# Designing a minibinder against PhnB

The target is the PhnB protein from Pseudomonadota.

Target sequence: MNPYLNFNGNCREALSHYQQVLGAKLLFQHTWAESPMADQMPEGQGDAIMHATLQFPDGSLLMAADYPPADFKPMQGFSLSVNAASVEEAERLFAGLSEGGVVTMPLEPTFWAERFGMCTDRFGTSWMVNCEMKAP

Starting binder sequence: SRELRRLLREYREQLEEIEEEADEIEEEGLAESEEDRAYMRVIRSLIELQRQMIEYYEENPGGNPRMVRLRFSALIYAMRVLLRKLRR

Folding the sequences together gives this model.
């Protein structure tokens, strides 16, 4: 399963941030201006992302696009989950994802995880960061 | 709704053509590098997404034909760009 995220003009910036914070690699990016459908976008929105795909270090994909403002709805009702290999990594990931956003659950120990936290990043994407307890 | 049903049939046909091309590329051994395998994964994921979207709108006919046309055409085009990269 691969999530497909819809952004309101800031897809490029969001994906650049995820490459930097999460170590993702941009596999493919195509703008509306580069496509034969550029004239169907509002004036000034040709540089918006028609489709892009990131690959994360574990091989999973995230897909995203910018959609016209009239068709855009804020992301709600779901969160993307990332697993950190260490507490240090969890703290680094969470600080990066939550920067300029809203912390909805602070990154802290729980009964199931060394660290767990939730935030909505500055681009409107909701995240869970989870650092599992190491096997004995 | 009649326009929507026509669009969905057209996109299903285009999707079948794309899937056949992807199958041919794999049979010909043209998706062997790490980068090419990643492109193929994207293509296969988009095919499945588009198929699920077609199924959704067939069962929920209140969709706006303009929005369906725009979104579906963008995905079809992205898959064709990726197919062309694999044949280079």
């Amino acid at each position: 399963m691969n999530p497909y995220l819809n952004f309101n003009g800031n897809c490029r910036e969001a994906l650049s941030h995820y490459q930097q914070v999460l170590g993702a690699k941009l596999l493919f990016q195509h703008t509306w201006a580069e496509s034969p459908m550029a004239d169907q976008m509002p004036e000034g929105q040709g540089d918006a992302i028609m489709h892009a795909t990131l690959q994360f270090p574990d091989g999973s994909l995230l897909m995203a696009a910018d959609y016209p403002p009239a068709d855009f709805k804020p992301m709600q009702g779901f969160s993307l989950s990332v697993n950190a290999a260490s507490v240090e990594e969890a703290e680094r990931l969470f600080a990066g994802l939550s920067e300029g956003g809203v912390v909805t659950m602070p990154l802290e120990p729980t009964f199931w995880a060394e660290r767990f936290g939730m935030c909505t990043d500055r681009f409107g994407t909701s995240w869970m960061v989870n650092c599992e307890m190491k096997a004995p | 709704s009649r326009e929507l049903r026509r669009l969905l049939r057209e996109y299903r046909e285009q999707l079948e053509e794309i899937e056949e091309e992807a199958d041919e590329i794999e049979e010909e051994g043209l998706a062997e590098s790490e980068e090419d395998r990643a492109y193929m994964r994207v293509i296969r994921s988009l095919i499945e997404l588009q198929r699920q979207m077609i199924e959704y709108y067939e069962e929920n006919p209140g969709g706006n034909p303009r929005m369906v046309r725009l979104r579906f055409s963008a995905l079809i085009y992205a898959m064709r760009v990726l197919l062309r990269k694999l044949r280079r």

All structures and binding effects described here are computed, not measured.

## Mutant 1

Problem: What does L49Q, in binder helix 2, do to the starting design?

Solution: Predicted affinity is essentially unchanged. Leucine rests against target Y4, whereas glutamine hydrogen-bonds to the backbone of target N2, apparently an even trade. The starting design remains the working design.

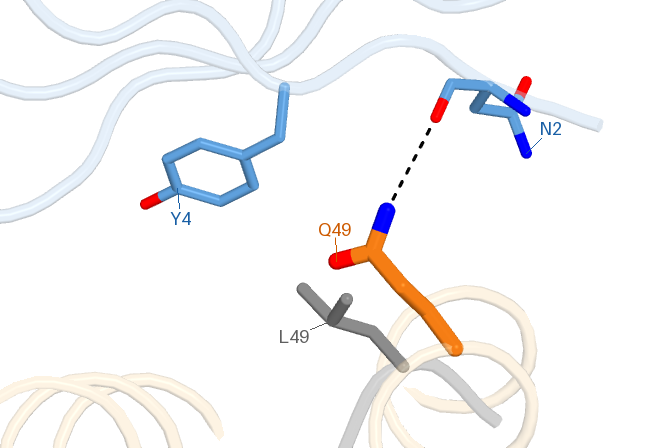
L49Q near target N2 and Y4, with the old side chain gray, the new one orange and target residues blue. Throughout, dashed lines are the polar contacts of just the one model drawn; only those that persist from model to model count as bonds in the text.

## Mutant 2

Problem: How does A38G, in helix 2, fare?

Solution: It is a better predicted binder and becomes the working design. Alanine lies against target L27, which glycine only grazes. Binder V42 now reaches L27, so removing the methyl group may let the helix settle closer.

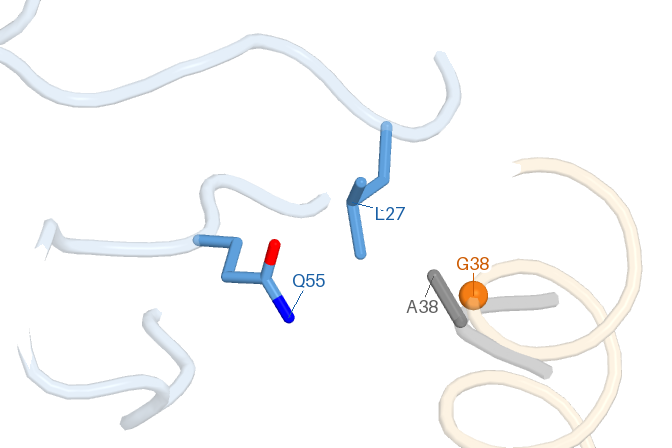
A38G beside target L27 and Q55.

## Mutant 3

Problem: What follows from L46A+L49A, both in helix 2?

Solution: Predicted affinity falls, and the pair is dropped. Position 46 keeps target M63 but loses H51, while position 49 loses Y4. Shortening both leucines probably leaves this patch poorly filled, though their separate costs are unknown.

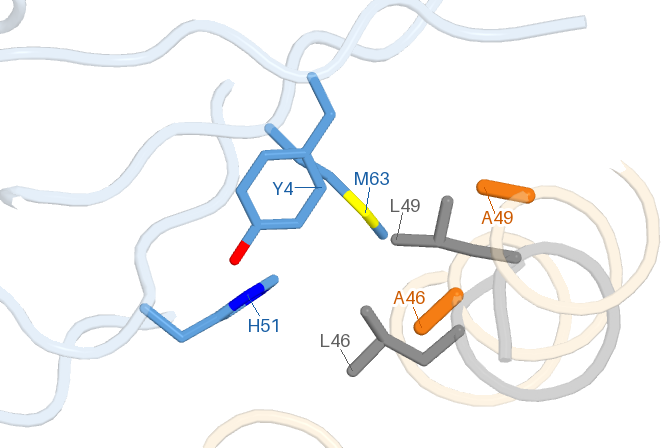
L46A+L49A with target Y4, H51 and M63.

## Mutant 4

Problem: How does A74R, in helix 3, affect binding?

Solution: It is predicted to be harmless, with no clear gain, and is not kept. Arginine retains alanine's contacts with target W32, M37 and M50 and adds hydrogen bonds to Y4, Y67 and the M50 backbone. The cost of burying a charge may offset those bonds.

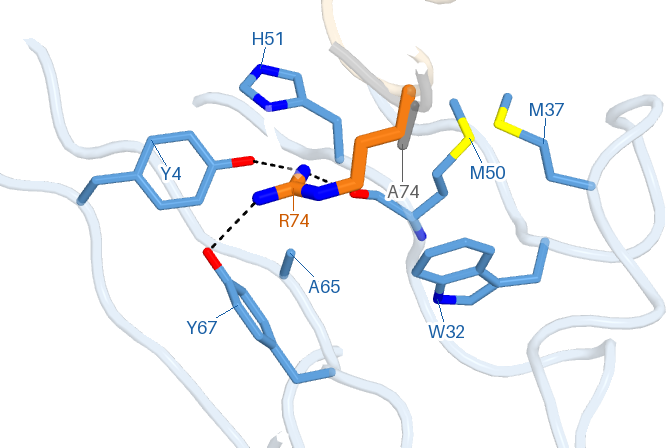
A74R among target Y4, W32, M37, M50, H51, A65 and Y67.

## Mutant 5

Problem: What happens with G38L+R71L, in helices 2 and 3?

Solution: This mutant is far less likely to bind, by the model, and is discarded. Previously, G38 skimmed target L27 and R71 leaned on target Y67. The new complex is too uncertain to read contacts from. Crowding at 38 would fit the earlier preference for glycine, but R71L could also be responsible.

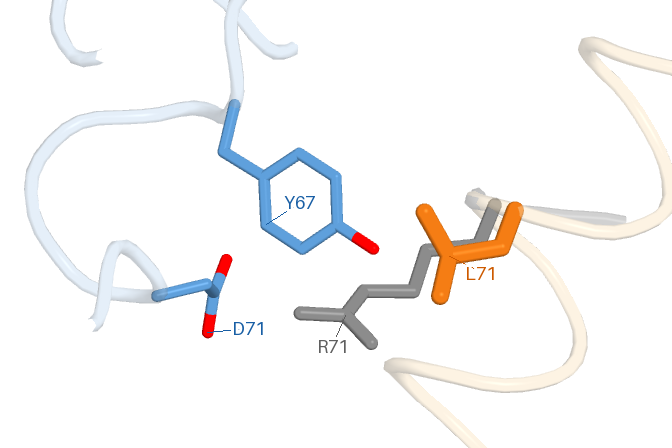
R71L near target Y67 and D71.

## Mutant 6

Problem: What is the effect of R41L, in helix 2?

Solution: The substitution is predicted to be helpful and joins the working design. Leucine gives up arginine's hydrogen bond to the backbone of target G59 but stays against L61, a nonpolar neighbor that plausibly suits it better. Binder R71 also gains a hydrogen bond to target N6.

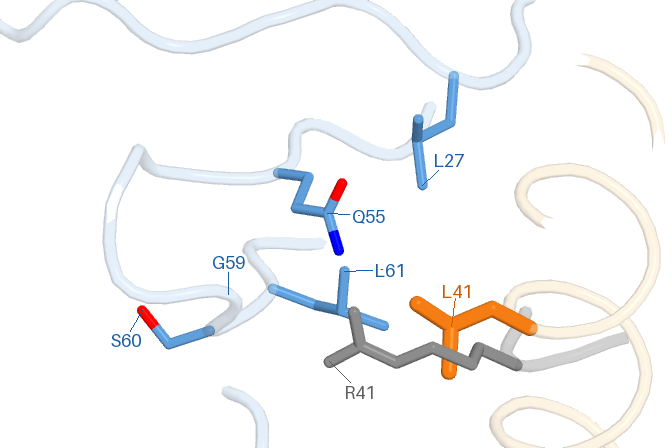
R41L with target L27, Q55, G59, S60 and L61.

## Mutant 7

Problem: How does L41F+L49E, in helix 2, compare with the working design?

Solution: It is a much poorer predicted binder, so both leucines stay. Phenylalanine still meets target L61, and glutamate exchanges target Y4 for hydrogen bonds to N2. The ring may be too bulky or the charge poorly accommodated; the contacts do not settle which.

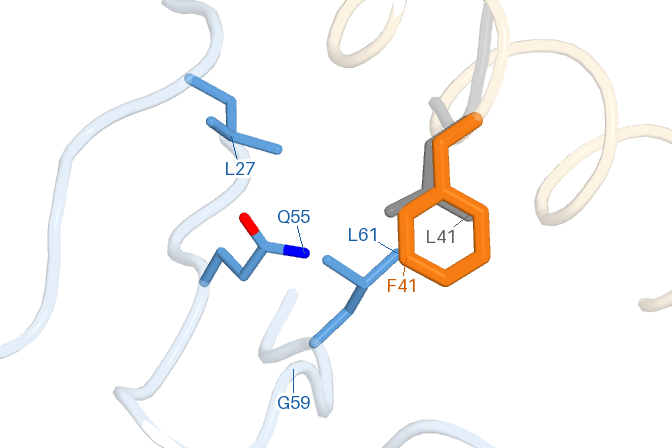
L41F with target L27, Q55, G59 and L61.

## Mutant 8

Problem: What comes of L49Q+Y77H, in helices 2 and 3?

Solution: Predicted affinity rises, and both are carried forward. Q49 bonds to the backbone of target N2 while retaining Y4. Histidine preserves tyrosine's contacts with target S35, P36, M37 and M50 and now hydrogen-bonds to H30. The earlier neutrality of L49Q points toward Y77H, although that test used a different background.

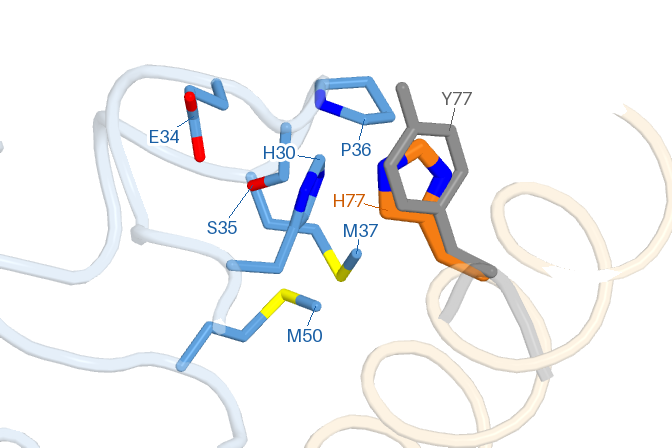
Y77H beside target H30, E34, S35, P36, M37 and M50.

## Mutant 9

Problem: How does V42I+A74M+L75R, spanning helices 2 and 3, perform?

Solution: It is predicted to bind better and becomes the working design. I42 adds target F28 to valine's partners, L27 and T53. M74 keeps target M50 and exchanges M37 for W32 and Y67. R75 keeps target Y4, leaves H51 and hydrogen-bonds to Y67. Fuller packing around aromatic residues may explain the gain, but no single substitution can be credited.

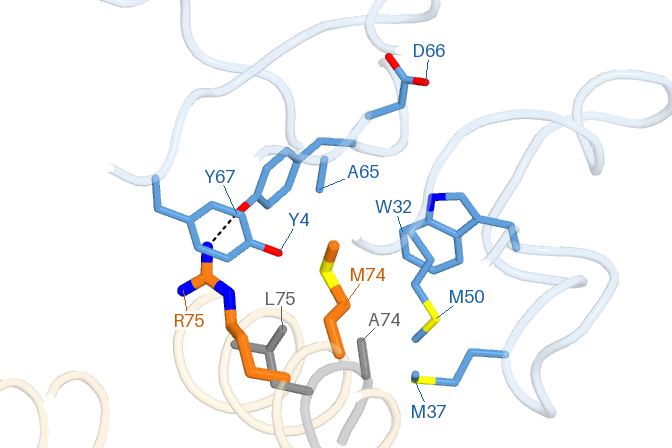
A74M+L75R among target Y4, W32, M37, M50, A65, D66 and Y67.

## Mutant 10

Problem: What does Q52D+S73A, in helices 2 and 3, do?

Solution: Predicted affinity holds level, and neither is adopted. Position 52 loses only a glancing contact with target M1. Alanine sits against target M37 as serine does, suggesting that the hydroxyl is dispensable.

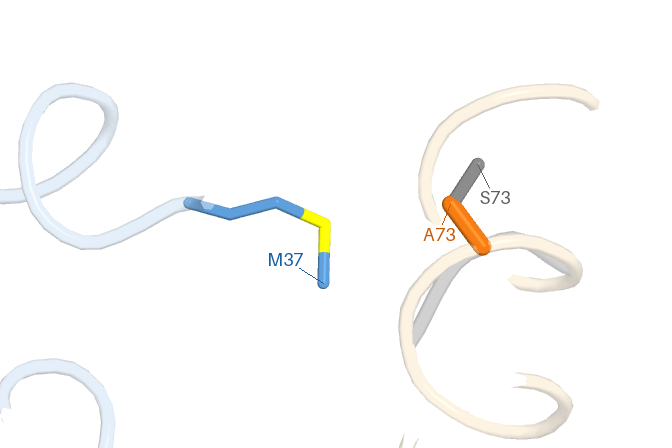
S73A next to target M37.

## Mutant 11

Problem: What results from I25V+G63A, in helix 1 and a binder loop?

Solution: The mutant is about as likely to bind as before, by the model, and is set aside. Neither position has a lasting target contact before or after these small changes.

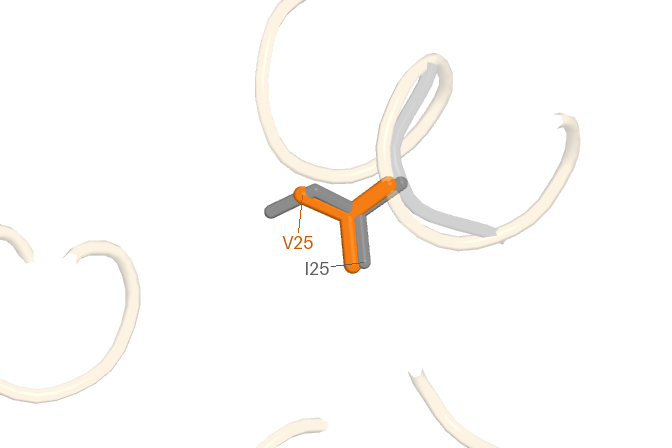
I25V, with no target residue close enough to draw.

## Mutant 12

Problem: How does the loop substitution G63A fare alone?

Solution: It is predicted to be harmless but is not kept. Neither glycine nor alanine engages the target, and the loop appears to tolerate a methyl group.

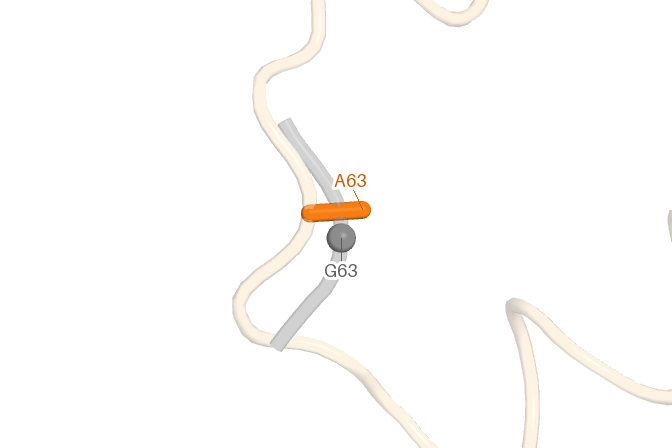
G63A, with no target residue near enough to show.

## Mutant 13

Problem: What is the effect of L46I+L70F, in helices 2 and 3?

Solution: Predicted affinity falls sharply, so the working design stands. I46 keeps target H51 and M63 but loses Y4. F70 keeps target P68 and trades D71 for W32 and Q40. Isoleucine's different branching or phenylalanine's bulk may spoil the fit, even though both remain nonpolar.

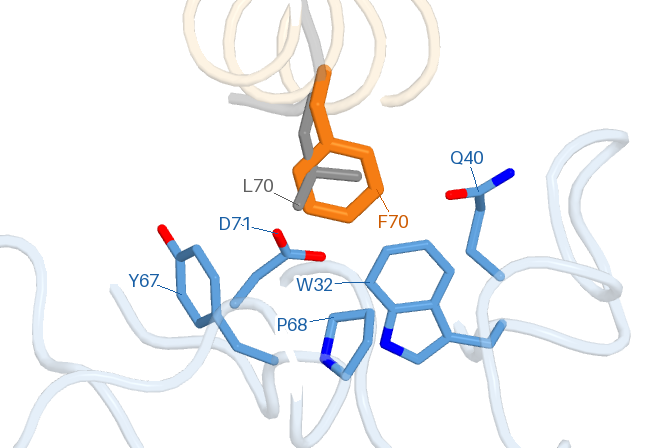
L70F with target W32, Q40, Y67, P68 and D71.

## Mutant 14

Problem: What happens with S45A in helix 2 and M67P+I76M in helix 3?

Solution: Predicted binding barely moves, and none is retained. A45 lacks serine's hydrogen bond to target N2, P67 loses methionine's contact with target D71, and position 76 stays clear of the target. Binder Q49 also loses its bond to the N2 side chain. These interactions appear expendable.

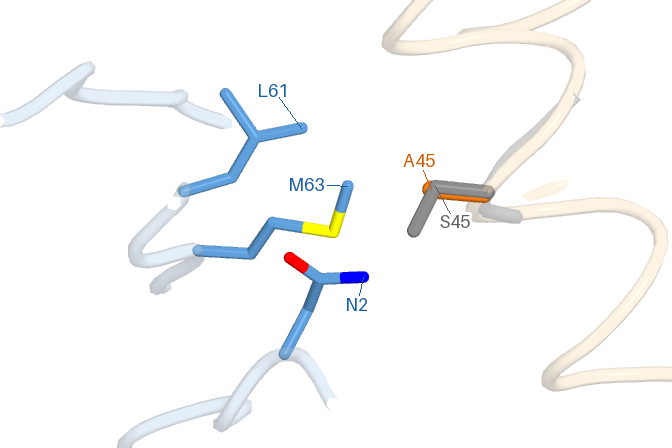
S45A near target N2, L61 and M63.

## Mutant 15

Problem: How does M67R+S73Y+H77Q, all in helix 3, compare?

Solution: It is predicted to bind worse and is dropped. R67 leaves target D71 and approaches the like charge of target K73. Binder Y73 keeps target M37 and adds M50. Q77 retains target M50 but loses S35, P36 and the hydrogen bond to H30. Repulsion and the missing ring are both plausible causes.

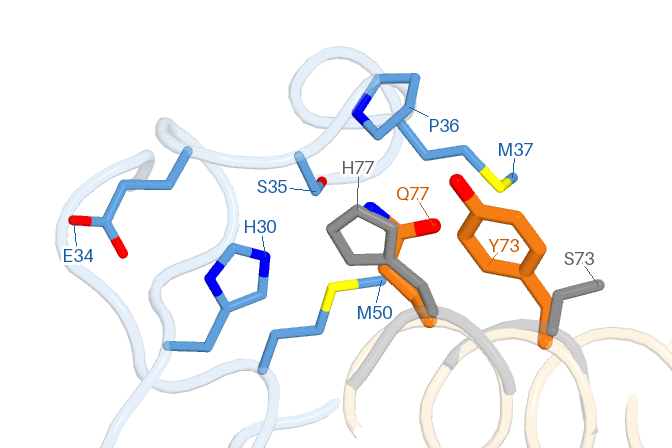
H77Q+S73Y beside target H30, E34, S35, P36, M37 and M50.

## Mutant 16

Problem: What follows from E34R+I42S, in helix 2?

Solution: The result is a far poorer predicted binder and is not adopted. Position 34 merely brushes the target, at K25 before and at Q55, F56 and P57 after. Serine at 42 gives up isoleucine's packing against target L27, F28 and T53. That loss is the likelier cause, though the charge reversal is not tested separately.

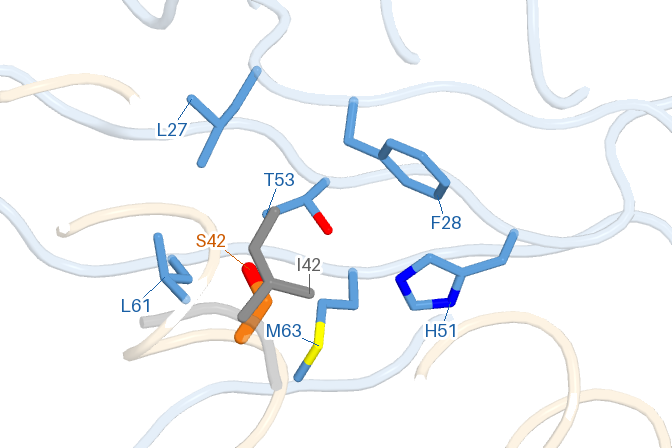
I42S with target L27, F28, H51, T53, L61 and M63.

## What PhnB wants from a binder

The best design is mutant 9, carrying A38G+R41L+V42I+L49Q+A74M+L75R+Y77H. It is predicted to bind far better than the starting design, with a confidently modelled interface.

Final sequence: SRELRRLLREYREQLEEIEEEADEIEEEGLAESEEDRGYMLIIRSLIEQQRQMIEYYEENPGGNPRMVRLRFSMRIHAMRVLLRKLRR

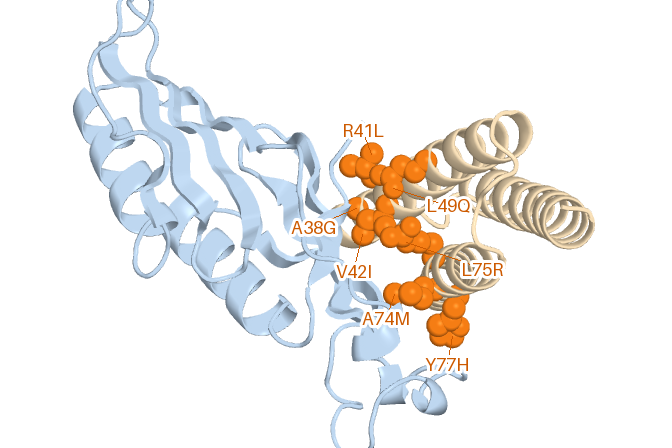
The final complex, with the target pale blue, the binder pale orange and side chains that differ from the start as orange spheres.

On binder helix 2, the predictions favor glycine at 38 and well-fitted aliphatic side chains nearby: L41 against target L61, I42 against L27, F28 and T53, and L46 against Y4, H51 and M63. Position 49 accepts leucine or a glutamine that bonds to target N2.

On helix 3, they favor M74 against target W32, M50 and Y67, R75 bonding to Y67, and H77 bonding to H30, although each arrives with other substitutions. Binder L70 meets target P68, and V81, L82 and K85 cover target F28. Binder R66 forms a salt bridge with target D71, but its contribution is untested.

The predictions argue against shrinking 42 or 46, rebranching 46, adding bulk at 38, 41 or 70, placing a negative charge at 49 or a positive one near target K73, and removing the ring at 77. Each warning comes from combined substitutions and is therefore tentative. Overall, the predictions favor a close nonpolar fit, and extra hydrogen bonds do not necessarily improve on it.